# Fitting a minibinder to a histidine kinase from Phascolarctobacterium

A tryptophan, set in a helix one turn from a tyrosine, was the most distinctive residue of the site chosen on this Phascolarctobacterium histidine kinase. The target sequence may represent just one domain of the protein. Every structure and binding outcome here came from prediction, and nothing was measured.

Target sequence: MRELSLHILDLAQNSIEAGAHNVIIEINENENGFFVFRISDDGHGMSEEMVQKIRDPFVTTRTTRKVGMGIPFMDMVTKQCGGHLLIQSRKGKGTVVEAAFAKDNIDRPPLGDIVSSIKVLLVGTPYLELKFIYKIGTSGFDIDTRVIRSLLGDEADFTRPEVYTWFEEYLKQEISQLRCEQEV

Starting binder, 64 residues: SRRARIARDFFELFRKIRGDDDDDDDEFDEETEELIERILEFFEENGISERFAIGLFSLIIRIA

The predicted pose of the binder on its target:
């Protein structure tokens, strides 16, 4: 069973394919008893008809990947875990995908290596502006590539090893610190 | 723009810390203190945490 970090990467790639230049990825390990992630983008968006179609496991409009996990799988797993999958989209306005799982449900896939997934996204899509938000309850941190680029200009090149290894280390340190400060 | 000025001030502070300054005094000179104050104001205006600011400084050192 694939970890959620890989599913989050796939969902963010859908945002890229939709022409997004700005993506927000939010994870909260405990939002009122739920593990929640949200992916927001400024891509082309979808009609109501298309939103319903992408929930259908037999729709092939997203065939660049093997017949695999995506929106239909997330819809199934969230429901099995006492949660939900919510998609809000309008043509020309972008898309928000929210997945919620009861926090302590043993059937929920582990988050896994979210830091690696975020790094892969930034390295593979150098023009992307990403805001990454990681929370447990009301405590958390965020990091915004727009802020980094506004300060460092062209030096904020995430394809450079010095930049992406720093980014990985920073995220790992902040997540670890956040978890240590909590009574999970 | 204001962001461009702050970015230049941040890089200027970085150059001073890198050792181009041979001043042995324990105090920063007035120009450096003003630069630090502008950078701190930028962090507060943009909601940048102290931990993130430290992280950014470490990044600047790596790419120098």
């Amino acid at each position: 069973m694939r970890e959620l970090s890989l599913h989050i990467l796939d969902l963010a790639q859908n945002s890229i394919e939709a022409g997004a230049h700005n993506v927000i990825i939010e994870i909260n390990e405990n939002e009122n008893g739920f593990f929640v992630f949200r992916i927001s983008d400024d891509g082309h968006g979808m009609s109501e008809e298309m939103v319903q179609k992408i929930r259908d496991p037999f729709v092939t409009t997203r065939t660049t990947r093997k017949v695999g996990m995506g929106i239909p799988f997330m819809d199934m797993v969230t429901k099995q875990c006492g949660g939900h999958l919510l998609i809000q989209s309008r043509k020309g306005k972008g898309t928000v995908v929210e997945a919620a799982f009861a926090k302590d449900n043993i059937d929920r896939p582990p988050l896994g290596d979210i830091v690696s997934s975020i790094k892969v996204l930034l390295v593979g899509t150098p023009y992307l502006e990403l805001k990454f938000i990681y929370k447990i309850g009301t405590s958390g941190f965020d990091i915004d590539t727009r802020v980094i680029r506004s300060l460092l200009g062209d030096e904020a090149d995430f394809t450079r090893p010095e930049v992406y290894t720093w980014f990985e280390e920073y995220l790992k340190q902040e997540i670890s610190q956040l978890r240590c400060e909590q009574e999970v | 723009s204001r962001r461009a000025r702050i970015a230049r001030d941040f890089f200027e502070l970085f150059r001073k810390i890198r050792g181009d300054d041979d001043d042995d005094d324990d105090e920063f000179d007035e120009e450096t203190e003003e630069l630090i104050e502008r950078i701190l104001e930028f962090f507060e205006e943009n909601g940048i945490s102290e931990r993130f600011a430290i992280g950014l400084f470490s990044l600047i050192i790596r790419i120098a």

The target's W166 and Y170 lay beside a hydrophobic stretch formed by V147, I148, L151 and L152, with the acidic E155 and E174 nearby. The binder met this surface mainly through its third helix. Edits were always made to the binder, and each design was compared with its parent, the best design up to that point.

## Helix 3 and its flanks

Design 1, R3K + I6V + I63L, was predicted to leave binding about the same. In helix 1, K3 only grazed the target's S150, where arginine had rested, and V6 lost a faint contact with the target's L151. At the end of helix 3, L63 stayed against the target's E155 but left R160, while binder F52 picked up the target's V147. These conservative exchanges were not carried forward.

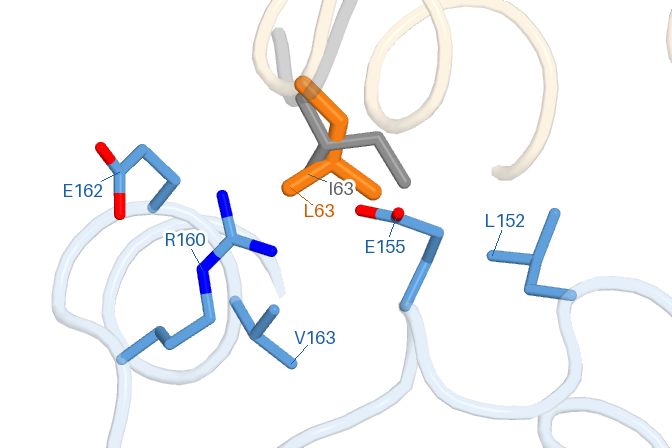
I63L near the target's E155 and R160, with the old side chain in gray, the new one in orange and target residues in blue. In every panel, a dashed line is a polar contact in that particular model; the text counts only contacts that most of the models share.

Design 2, I48V + R51L + L59I, was expected to be a much weaker binder, and no reliable complex emerged. In the parent, loop residue I48 had leaned on the target's V147, R51 had formed a salt bridge with its E174, and L59 had nestled among its L152, V163 and W166. The edits shortened the first side chain, neutralized the second and moved the branch point of the third. Any of these could have contributed.

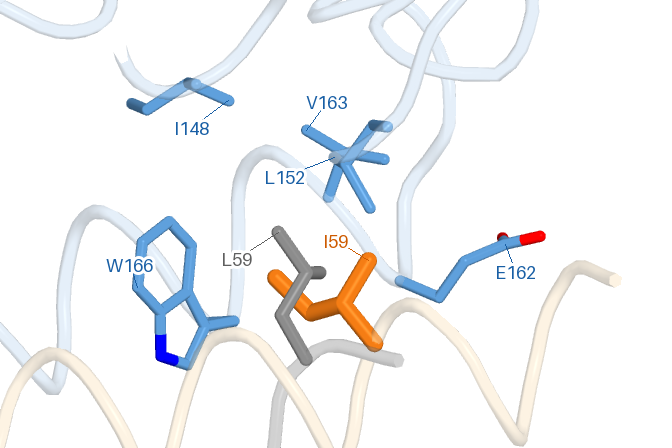
L59I among the target's L152, V163 and W166.

Design 3, F42L + L59Y, was computed to be strongly unfavorable, again without a dependable binding mode. F42 in helix 2 had covered the target's L151, and leucine offered less surface for that job. Tyrosine at 59 may have been too bulky for the space beside the target's W166. The starting design remained the parent.

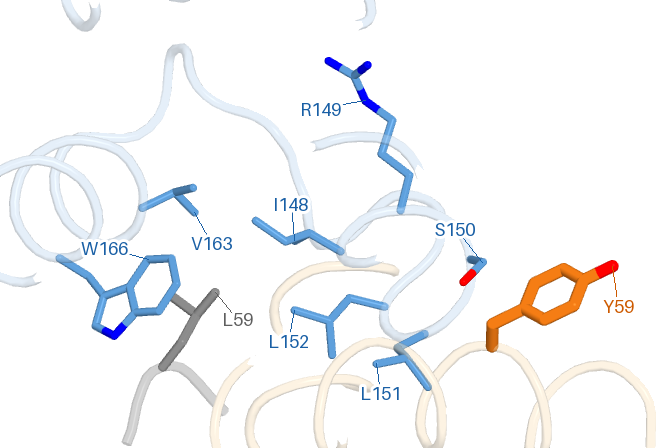
L59Y, laid onto the parent's pose, near the target's L152, V163 and W166.

## The face around W166 and Y170

Design 4, L40I + F52Q + I60Y, was predicted to improve binding. F52 had made nonpolar contacts with the target's I143, I148 and Y170. Q52 kept those with I143 and Y170, and its amide hydrogen-bonded to both Y170 and the backbone of D142, a plausible advantage where polar groups bordered a hydrophobic surface. Y60 spanned the target's L151 and L152, whereas isoleucine had reached only L152. Position 40 lay outside the interface before and after.

The binder also shifted. Its F42 gained the target's V147 and S150, and its L56 gained I148, while contacts from R51 to Q177, L59 to V163 and R62 to T165 disappeared. No edit could be credited alone, and all three passed into the new parent.

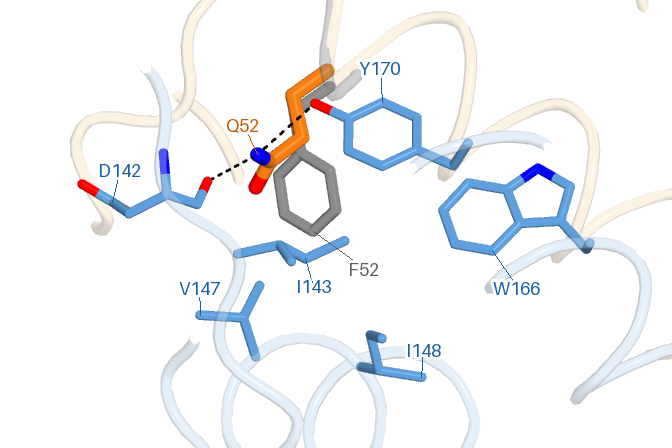
F52Q beside the target's D142, I143 and Y170.

L56A + Y60W, design 5, was expected to hurt binding severely and gave no trustworthy placement on the target. L56 had lain against the target's I148 and W166, so alanine probably left a gap. Tryptophan may also have fitted less well than tyrosine over the target's L151 and L152.

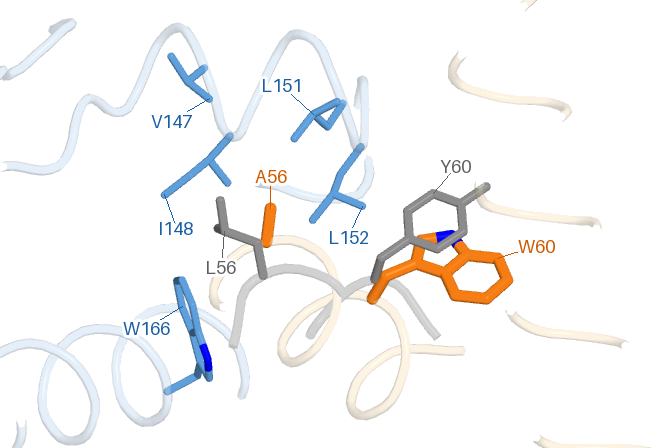
L56A + Y60W near the target's I148, L151, L152 and W166.

Design 6, I48T + G55S, was expected to be a stronger binder. G55 had offered the target's W166 a backbone hydrogen bond. Serine preserved it, added hydrogen bonding from its hydroxyl and settled against both W166 and Y170. A small polar side chain thus appeared to suit a spot that glycine had left unfilled. Meanwhile T48 only brushed the target's V147, and binder L56 moved off I148. The new contacts suggested serine as the source of the gain, although it was not tested alone. Both edits were retained.

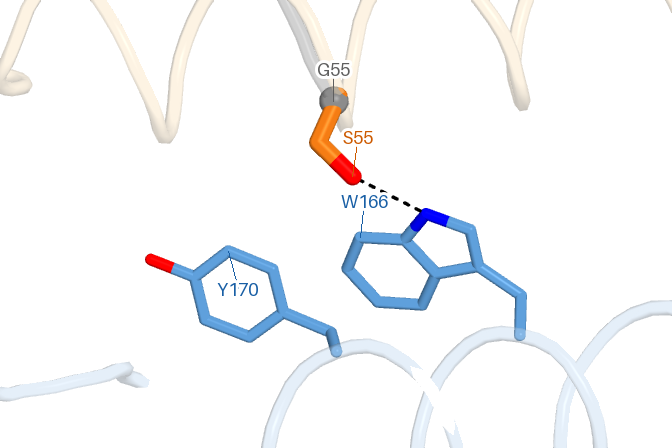
G55S next to the target's W166 and Y170.

In design 7, R51Y + S55I was predicted to impair binding greatly, leaving the complex poorly defined. Tyrosine could not replace the charge that R51 had paired with the target's E174. Isoleucine removed the serine hydroxyl and put a branched group close to the target's W166, where there may have been room only for something small.

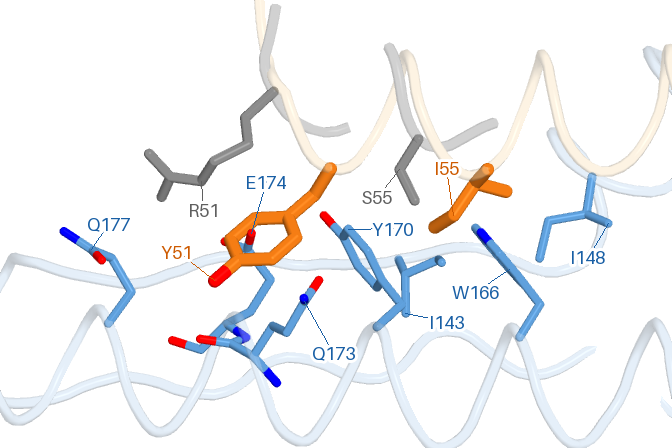
R51Y + S55I, laid onto the parent's pose, near the target's W166, Y170 and E174.

Design 8, Q52E + L56F + L59K, was computed to be highly unfavorable and could not be placed with confidence. Glutamate lacked the hydrogen-bond donor of glutamine and brought negative charge toward the target's D142. Phenylalanine added bulk beside the target's W166, and lysine put a charge where leucine had met L152 and W166. Each was a plausible liability, and design 6 stayed the parent.

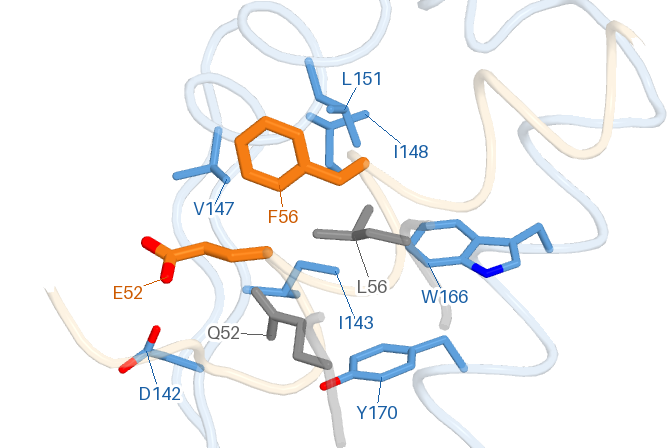
Q52E + L56F, laid onto the parent's pose, near the target's D142, W166 and Y170.

## The surface around L151 and L152

For design 9, F42W + L59M, the prediction was a much weaker binder. W42 still touched the target's V147 and L151 and now hydrogen-bonded to S150, while M59 kept leucine's partners, L152 and W166. Binder F43 lost its hold on the target's L151, but the contacts did little to explain so large a decline. Touching the same residues did not guarantee an equally good fit.

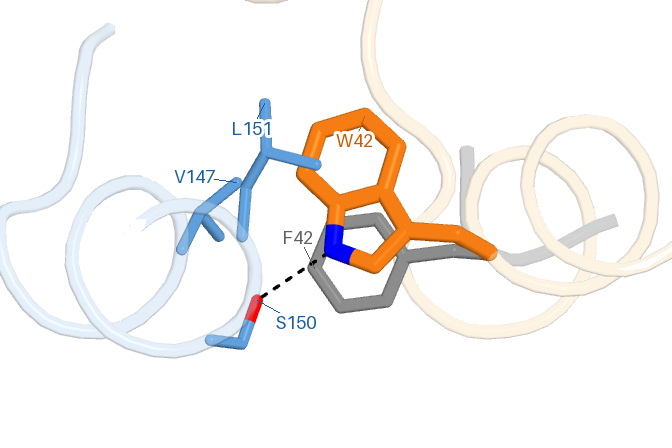
F42W beside the target's V147, S150 and L151.

Design 10, R51N + L59M, was predicted to impair binding sharply, with no convincing bound arrangement. Asparagine was too short and uncharged to reproduce the salt bridge to the target's E174, and flexible methionine may have filled the space by W166 less snugly than leucine. Design 9 had remained docked with M59, which cast some suspicion on the loss of R51 here.

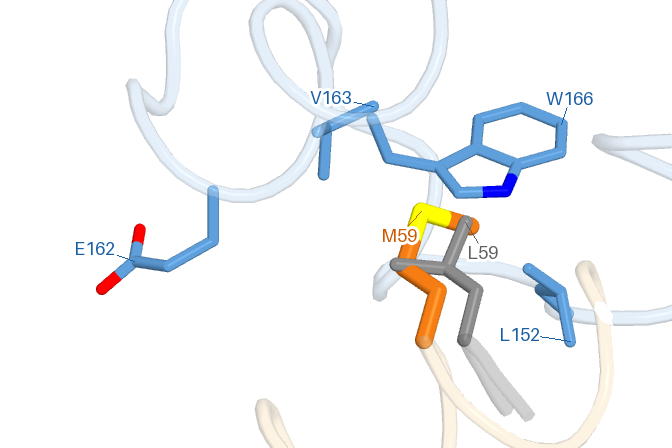
L59M among the target's L152, V163 and W166.

Y60E + I63V in design 11 was expected to hurt binding. E60 still lay over the target's L151 and L152, but a carboxylate was probably a poorer cover for leucines than an aromatic ring. V63 kept the target's L152 and E155 and traded E162 for R160. Binder L56 and F57 gained contacts with I148 and L151 respectively, yet helix 2 loosened: I39 and F43 left L151, and F42 left S150. The parent was kept.

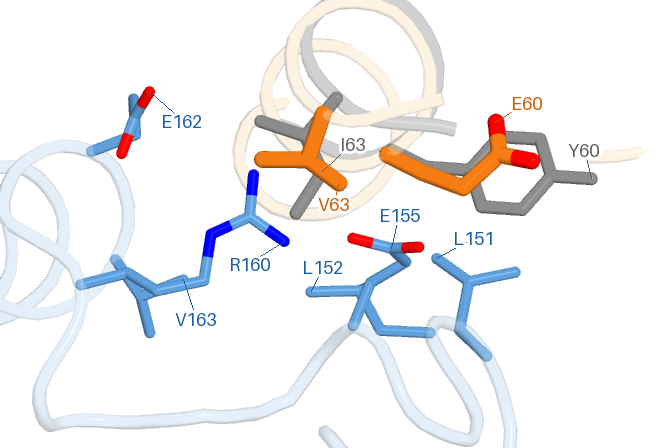
Y60E + I63V near the target's L151, L152, E155 and R160.

Design 12, F11R + I39K, was computed to be favorable. F11 had touched the target's L152 at the start, but in this parent it had no lasting contact, and neither did arginine. K39 rested on the target's L151 as isoleucine had, presumably through the hydrocarbon part of its side chain, and binder L56 gained L151 too. These small differences did not clearly explain the gain, though added positive charge may have suited an acidic site. This design became the parent.

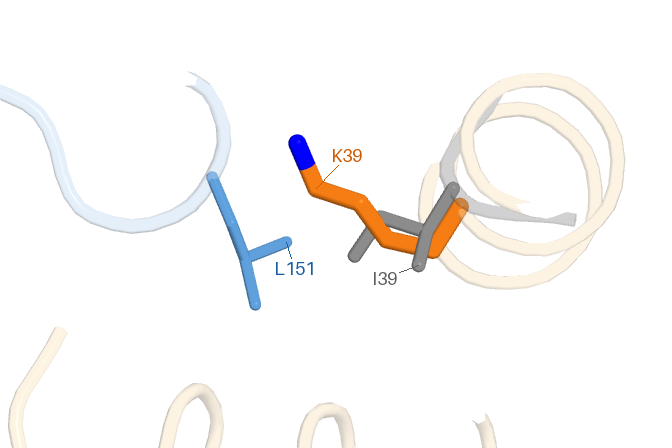
I39K beside the target's L151.

## The helix ends and their surroundings

Design 13, N46W + I63L, was predicted to make little difference. Asparagine at the end of helix 2 had touched the target's V147, and tryptophan extended to R146 and S150 as well. L63 added the target's L152 to the existing contacts with E155 and E162. The wider footprint brought no evident benefit, so neither edit was kept.

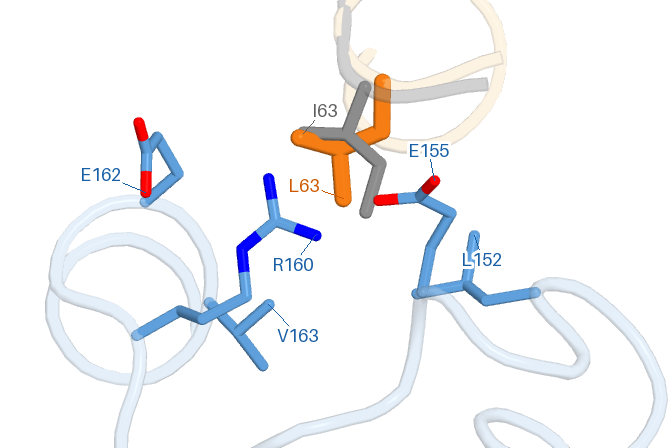
I63L near the target's L152, E155 and E162.

With R38E + R62M + I63L, design 14 was expected to bind about as well as the parent. Position 38 had no persistent partner on the target before or after the edit. The same held for 62, whose arginine had by now lost its starting contacts. L63 again reached the target's L152 without an apparent advantage.

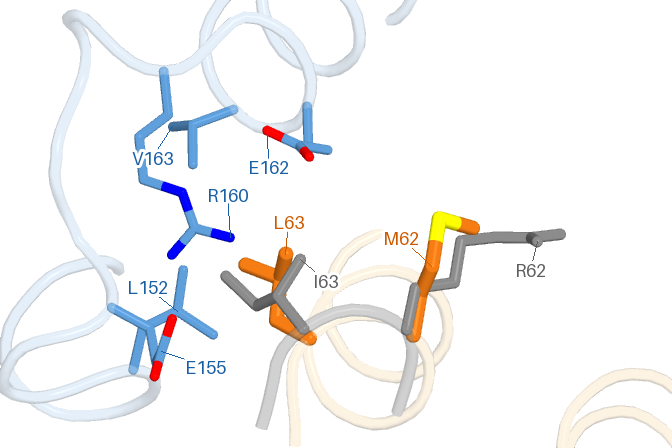
R62M + I63L near the target's L152, E155 and E162.

Design 15, D20E + A64Q, was computed to be neutral. Position 20 remained an acidic loop residue outside the interface. At the binder's C terminus, glutamine just reached the target's E155, which alanine had not, but so light a touch probably added little.

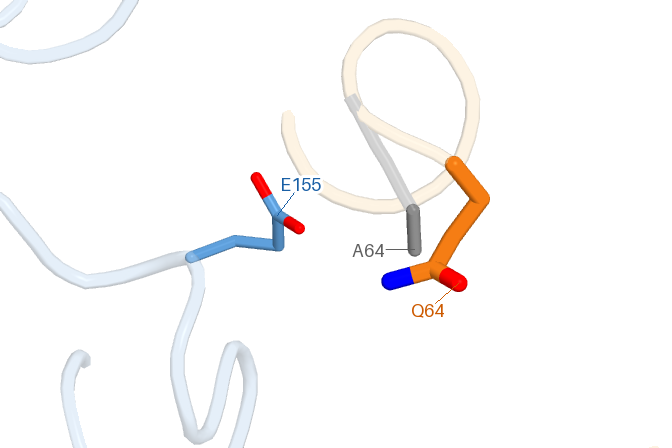
A64Q near the target's E155.

R5E + T32V, design 16, was expected neither to help nor to hurt appreciably. It reversed a charge in helix 1 and removed a hydroxyl in helix 2, but neither position engaged the target in either form. The parent stood.

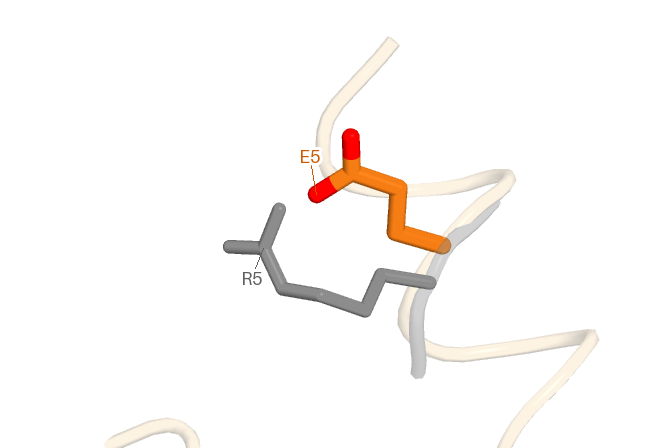
R5E, with no target residue close enough to be drawn.

## The whole interface

Design 12 was the best overall. It carried F11R + I39K + L40I + I48T + F52Q + G55S + I60Y and was predicted to be a far stronger binder than the starting design, with a confidently modelled interface.

Final binder: SRRARIARDFRELFRKIRGDDDDDDDEFDEETEELIERKIEFFEENGTSERQAISLFSLYIRIA

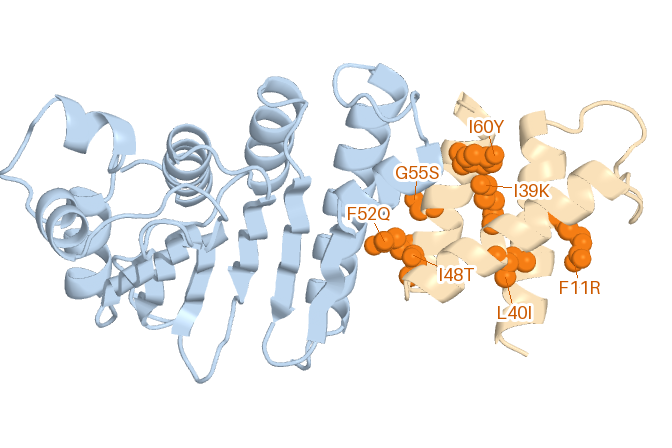
The final complex, with the target in pale blue, the binder in pale orange and the side chains that differ from the start as orange spheres.

The predictions favored a helix 3 that combined precise polar contacts with well-fitted hydrophobic ones. Its polar end had arginine at 51 for the target's E174, glutamine at 52 for Y170 and the D142 backbone, and a small hydrogen-bonding serine at 55 against W166. Further along, leucines at 56 and 59 met the target's W166, and tyrosine at 60 covered L151 and L152. From helix 2, F42 and F43 added aromatic cover over the target's L151, with K39 alongside. Position 63 accepted isoleucine or leucine, and extra contacts at 46 and 64 brought no computed gain.

The predictions argued against removing the charge at 51, placing an acid at 52 or 60, putting bulk at 55, or replacing F42, L56 or L59 with the alternatives tried. Every design that altered R51 or L59 was expected to be much weaker, even with isoleucine or methionine at 59. Because edits always came in groups, these preferences were inferences from combinations, and no single residue's contribution was isolated.